# Editing a minibinder against a tail assembly chaperone

Target, tail assembly chaperone E/41/14-like protein: MARVVDITDKLSFEGNPSLKIKGKKLEVNADAPTMLKVMGLMGSDDPGINEILTTYNMLFPDKSKEEIEKLKLDFNDLIVVVHEAIDLITGETNAQGEQ

Starting design, an 81-residue minibinder: GEREYEAFKVRARAAIAEGQRAVERLKREVARKGKANSIKEQVQVFFIRVPTNILKDALAAGDRKSAVFAYNNLKRLLRKV

Backbone model:
């Protein structure tokens, strides 16, 4: 008999978290495949702009990216946004006011 | 003024050195804890290295606006380490 284990009650089924920028609530993709890909990129020996942009594209659903584009952020601000999104999905609650 | 920018460049070079030292410290923690137990440290390494490099490049290019932004981002990150 093939083994079947129902683990539904052991799972949280938390939805995606969100960042707030200028009053807009921006969903961040926190699913496990996304997290594994992002962690792989962070393991690069010489990370740069391409790794930030790839992470940005993985972390933000198209709707969130549309709203972020309207903000016309420079690249340094985009780095901050990506960092905050990663802190959010890895369980780090590092808001600026807490430091 | 020009004197203020020269003083800023001194602080910016110090911040670059601080960022490089923090990266080395964090990499030692990653090695000690192993990758599975050091996700926070791996994130910190990644996000410190990028603005450190941007600040270096902005100073070399004379791009004052980018240098100030990169400096501020780097200092915020270093306060967390």

The site was a largely helical surface of the target, with a nonpolar patch formed by M39, M42, I52, I79, V82 and I86. A loop carrying D45, P47 and G48 bordered it, as did the polar N76, H83, E84 and E92. In the starting design, binder helix 2 covered the patch, while helix 3 reached target N76, V80 and E84. All structures and binding outcomes here were computed, and none was measured in an experiment.

## Round 1: V50D

The predicted consequence of V50D was weakened binding. Binder V50, on helix 2, had rested against target P47, G48 and I52, whereas the aspartate variant could not be placed reliably on the target. Burying a negative charge against this nonpolar surface probably cost the side chain its surrounding water without supplying a partner. The starting sequence remained the working design.

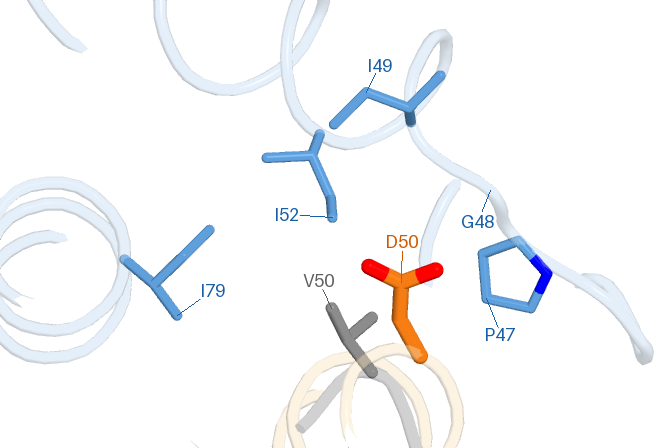
V50D, with the old side chain in gray, the new one in orange, and target P47, G48, I49, I52 and I79 in blue. Throughout, dashed lines are the polar contacts of just the one model drawn; the text goes by what most predictions agree on, which may be fewer bonds.

## Round 2: A70Y

With A70Y, modelled binding weakened. Binder A70, on helix 3, had made no consistent contact with the target, and the variant's binding position was uncertain. A bulky ring may have crowded the binder's own helices or the approaching target, but the contacts did not explain the result. The edit was dropped.

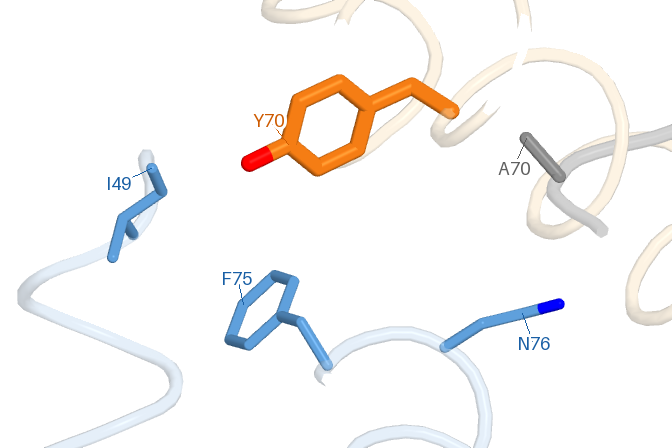
A70Y, shown with target I49, F75 and N76.

## Round 3: V43L

When V43L was introduced into the working design, predicted binding declined. Binder V43, on helix 2, had nestled against target M42 and I86, and no dependable arrangement emerged with leucine. Both side chains are hydrophobic, which suggested that the extra length or different branching of leucine suited the space poorly. Valine stayed.

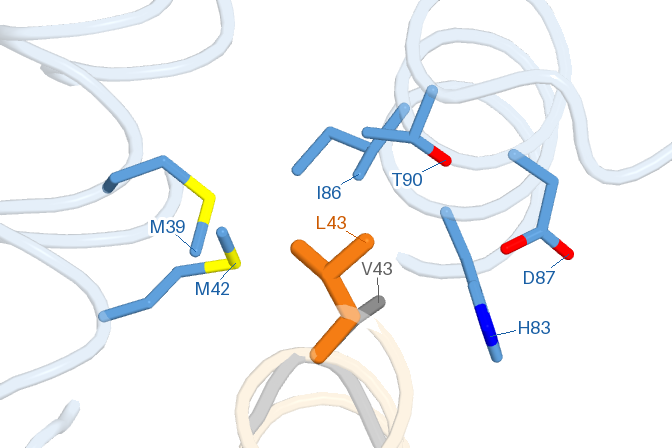
V43L laid onto the earlier design's pose, with target residues including M39, M42 and I86.

## Round 4: F46I, F47I, R49L, N53G

The computed consequence of F46I, F47I, R49L and N53G, all on helix 2, was weaker binding. Binder F46 had covered target M42, P47, E51 and I52, while binder F47 lay against target I52, I79, V82, H83 and I86. Binder R49 had hydrogen-bonded to the backbone of target D45, and binder N53 grazed target P47.

The variant had no trustworthy placement. Lost aromatic surface, a lost hydrogen-bond donor and a helix loosened by glycine were all plausible causes that could not be separated. None of the edits was kept.

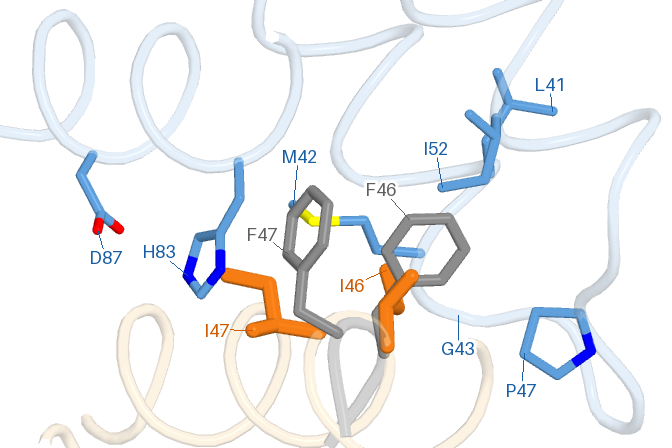
F46I and F47I laid onto the earlier design's pose, with target residues including M42, P47, I52 and H83.

## Round 5: V50Y, N73Q, L77S, K80T

With V50Y, N73Q, L77S and K80T, predicted binding held about steady. Binder Y50 retained contact with target P47 and I52 and exchanged G48 for I79. On helix 3, Q73 only brushed target N76, I79 and V80, S77 gave up a faint contact with target H83, and T80 lost the salt bridge to target E84.

Elsewhere, binder F69 reached target I79, but binder V43 parted from target M42, and binder F47 from target I79 and V82. Gains and losses may have cancelled, and position 50 appeared able to hold a large uncharged ring in this combination. The working design was unchanged.

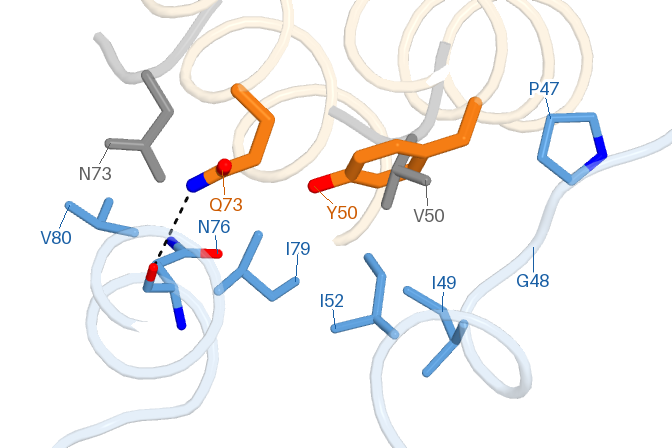
V50Y and N73Q, with target residues including P47, I52, N76, I79 and V80.

## Round 6: R76A

When R76A entered the working design, modelled binding declined. Binder R76, on helix 3, had leaned on target V80, and the variant's orientation was unresolved. Arginine's long carbon stem can cover a nonpolar neighbor, which alanine was probably too short to do. Arginine was retained.

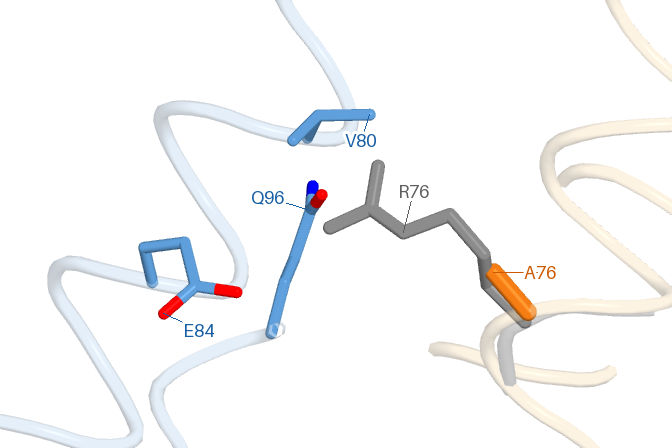
R76A laid onto the earlier design's pose, with target V80, E84 and Q96.

## Round 7: F46Y, S66F, R76P, R79Q

The predicted result of F46Y, S66F, R76P and R79Q was weakened binding. Binder F46 had occupied the surface around target M42 and I52, and binder R76 had met target V80, while binder S66 and R79 lacked stable partners. No convincing complex emerged. Proline could have distorted helix 3, or the tyrosine hydroxyl could have been awkward to bury, but neither was tested alone. The set was discarded.

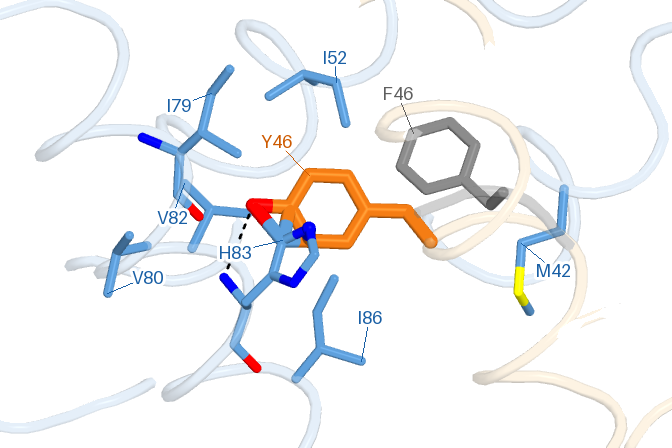
F46Y, with target residues including M42, I52, I79 and H83.

## Round 8: A70T

With A70T, computed binding weakened. Binder A70 had no lasting target contact to lose, and the variant could not be positioned with confidence, so the cause remained open. Since tyrosine had also fared worse, the position may have needed a small residue that favors a helix. Alanine stayed.

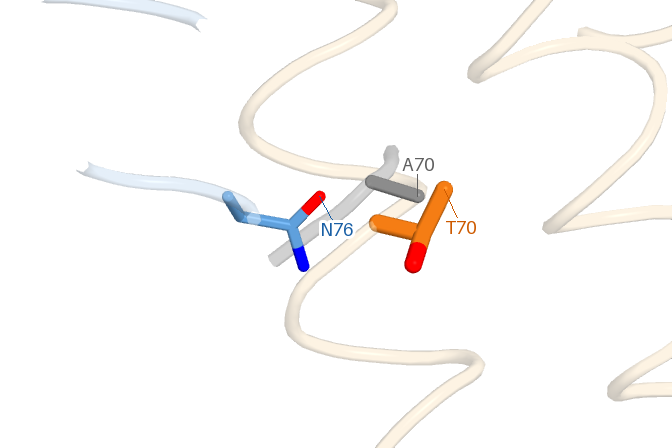
A70T, shown with target N76.

## Round 9: V10A, A15L, I39P, S66I

When V10A, A15L, I39P and S66I were introduced, predicted binding declined. Of these binder positions, only I39 on helix 2 had steadily engaged the target, at M39 and T90. The variant's placement was unreliable. Proline might have disturbed that contact, though the helix 1 edits at 10 and 15 or the helix 3 edit at 66 could also have altered the fold. None was carried forward.

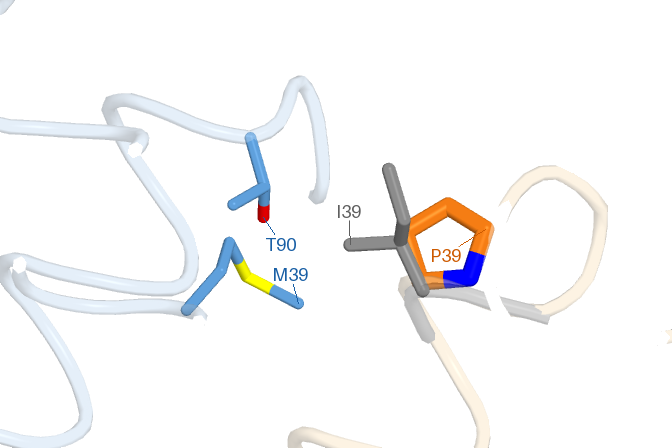
I39P laid onto the earlier design's pose, with target M39 and T90.

## Round 10: N53H

The modelled consequence of N53H was weaker binding. Binder N53, on helix 2, had only skimmed target P47, and histidine left the complex poorly defined. Its larger ring may have crowded the target loop, although so light a contact offered little explanation. The edit was set aside.

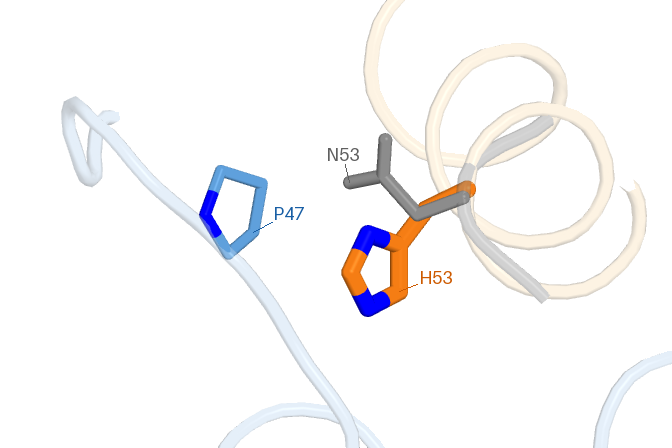
N53H laid onto the earlier design's pose, with target P47.

## Round 11: F69G

With F69G, predicted binding improved greatly. The ring of binder F69, on helix 3, had lain against target N76. After the edit, the backbone of G69 hydrogen-bonded to that same asparagine. Removing the ring probably let the helix approach closely enough to give the polar amide a more suitable partner, outweighing the usual cost of glycine in a helix. This variant became the working design.

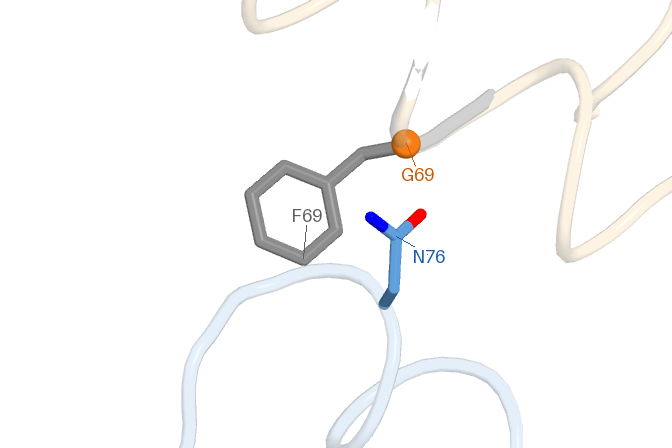
F69G with target N76, the old binder laid onto the new pose.

## Round 12: P51Y

When P51Y was added to the working design, modelled binding improved. Binder P51, on helix 2, had made no regular target contact, whereas Y51 settled against target I79. Binder V50 exchanged target G48 for I79, and binder L77 came to rest on target H83.

The ring likely helped by covering more of the nonpolar patch. Replacing proline also restores a backbone NH, which may have steadied the helix. The edit was kept.

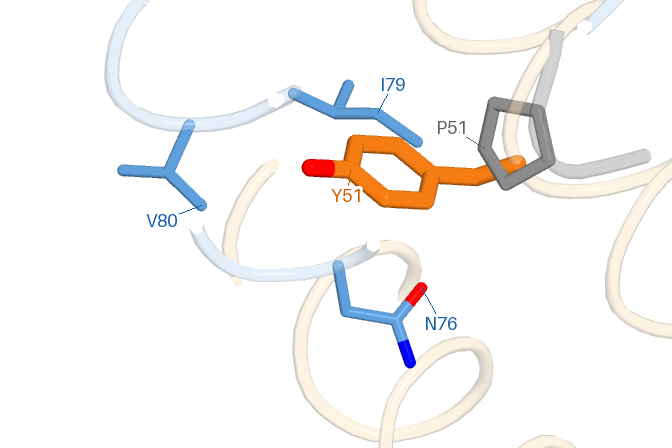
P51Y, shown with target N76, I79 and V80.

## Round 13: L77A

The predicted consequence of L77A was strengthened binding. Shortening this helix 3 side chain removed its contact with target H83, but binder Y51 now both lay against that histidine and hydrogen-bonded to it. Binder N73 gained a hydrogen bond to the backbone of target N76, while binder F47 lost touch with target I52.

Leucine had apparently obstructed a better arrangement of its neighbors. As in round 11, less bulk on helix 3 came with new hydrogen bonding. The edit was carried forward.

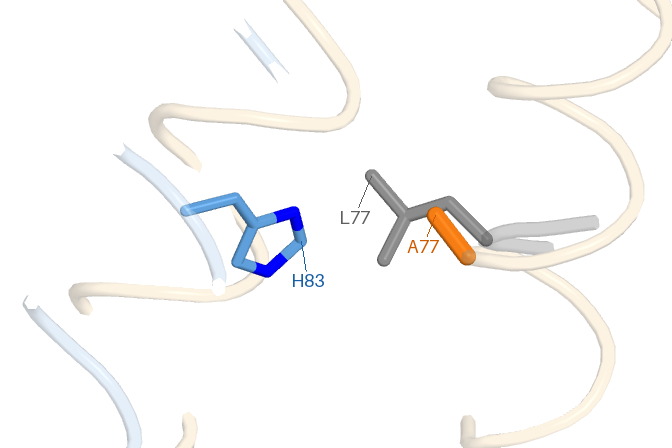
L77A, shown with target H83.

## Round 14: K40R, R49K, N53S, I54V

With K40R, R49K, N53S and I54V, all on helix 2, computed binding improved. Binder R40 stayed against target E92. Binder K49 preserved the hydrogen bond to the backbone of target D45 and the contact with P47, though it no longer lay against D45. Binder S53 still grazed target P47, and binder V54 held target F75 while releasing I79. Binder K80 lost a salt bridge that it had by then formed with target D87.

These contacts did not account for the gain. Smaller side chains at 49, 53 and 54 may have eased the fit, but no edit could be credited individually. All four joined the working design.

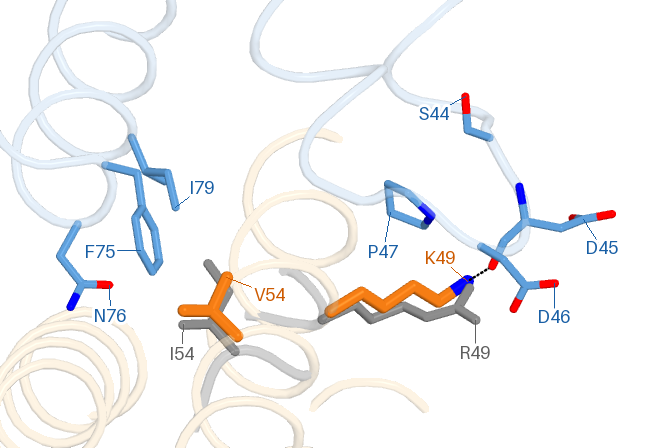
R49K and I54V, with target residues including D45, P47, F75 and I79.

## Round 15: F46M

When F46M was introduced into the working design, predicted binding declined. Binder F46 had spanned target L41, M42, P47, E51 and I52, and methionine lost L41 and I52. Binder K49 traded its hold on target D45 and P47 for a salt bridge with target D46, while binder V50 shifted from target P47 to G48. A flexible chain probably filled this surface less well than a broad, rigid ring. Phenylalanine stayed.

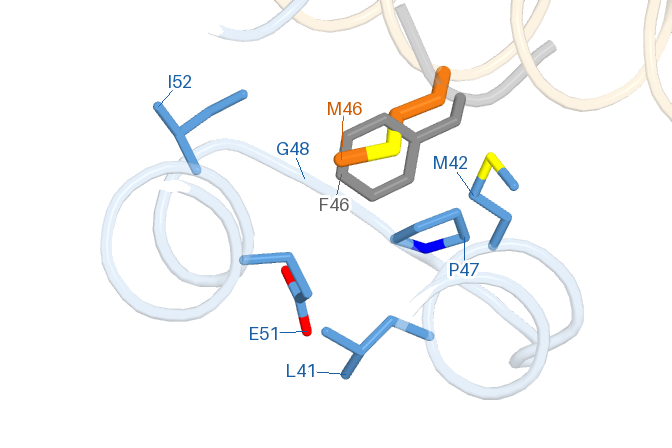
F46M, shown with target L41, M42, P47, G48, E51 and I52.

## Round 16: F47N, S66Q, N73M, R79H

The modelled consequence of F47N, S66Q, N73M and R79H was much weaker binding. Binder F47 had covered target I79, V82, H83 and I86, binder S66 and N73 had hydrogen-bonded with target N76, and binder R79 had no steady partner. The variant yielded no reliable complex.

Asparagine at 47 would bring a small polar group to a mostly nonpolar surface, and methionine at 73 lacks a side-chain hydrogen-bond donor. Either could have contributed, but neither was isolated. The edits were not kept.

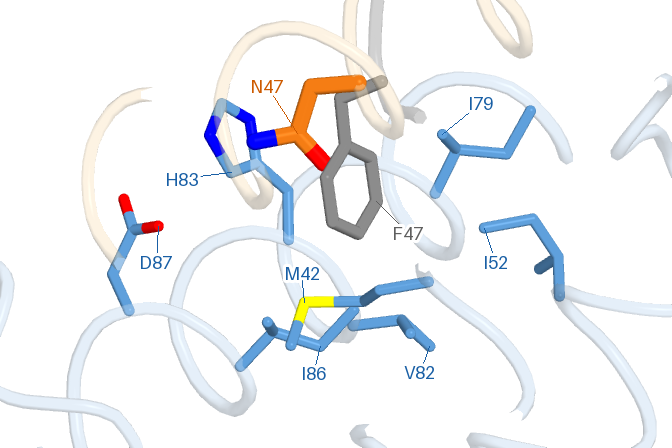
F47N, with target residues including I79, V82, H83 and I86.

## The final design

The best design overall was the round 14 variant: GEREYEAFKVRARAAIAEGQRAVERLKREVARKGKANSIREQVQVFFIKVYTSVLKDALAAGDRKSAVGAYNNLKRALRKV

It carried K40R, R49K, P51Y, N53S, I54V, F69G and L77A, and its predicted binding was far better than that of the starting design. Its interface was modelled with confidence.

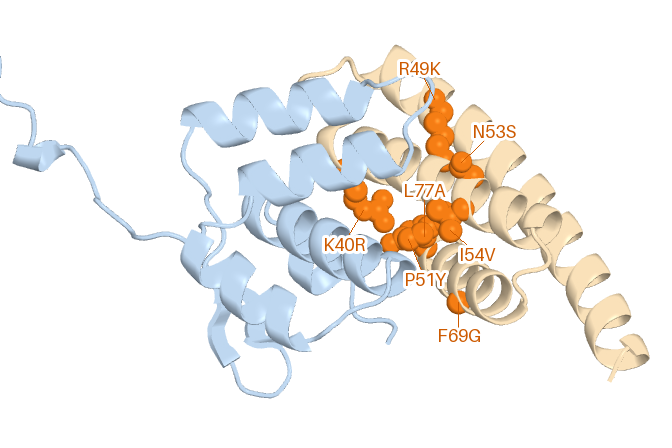
The whole final complex, with the target in pale blue, the binder in pale orange and side chains that differ from the start as orange spheres.

## What this target wants from a binder

The predictions favored a hydrophobic face on binder helix 2. Phenylalanine at 46 covered the region around target M42 and I52, and phenylalanine at 47, edited only in groups, covered target I79, V82, H83 and I86. Tyrosine at 51 combined nonpolar contact with a hydrogen bond to target H83. Compact branched residues, binder I39, V43, V50 and V54, completed the face. At its edges, long basic side chains at 40 and 49 met target E92 and the backbone of target D45, respectively.

On helix 3, the predictions favored little bulk: glycine at 69 and alanine at 70 and 77. The backbone of binder S66 and the side chain of binder N73 hydrogen-bonded with target N76, and binder K80 reached the backbone of target Q96.

Single edits argued against a negative charge at binder position 50, leucine at 43, methionine at 46, histidine at 53, larger residues at 70 and, in the starting design, alanine at 76. New prolines in helices appeared only in groups with weaker predicted binding. Overall, the predictions favored aromatic bulk over the target's nonpolar patch and room for hydrogen bonds around its N76 and H83.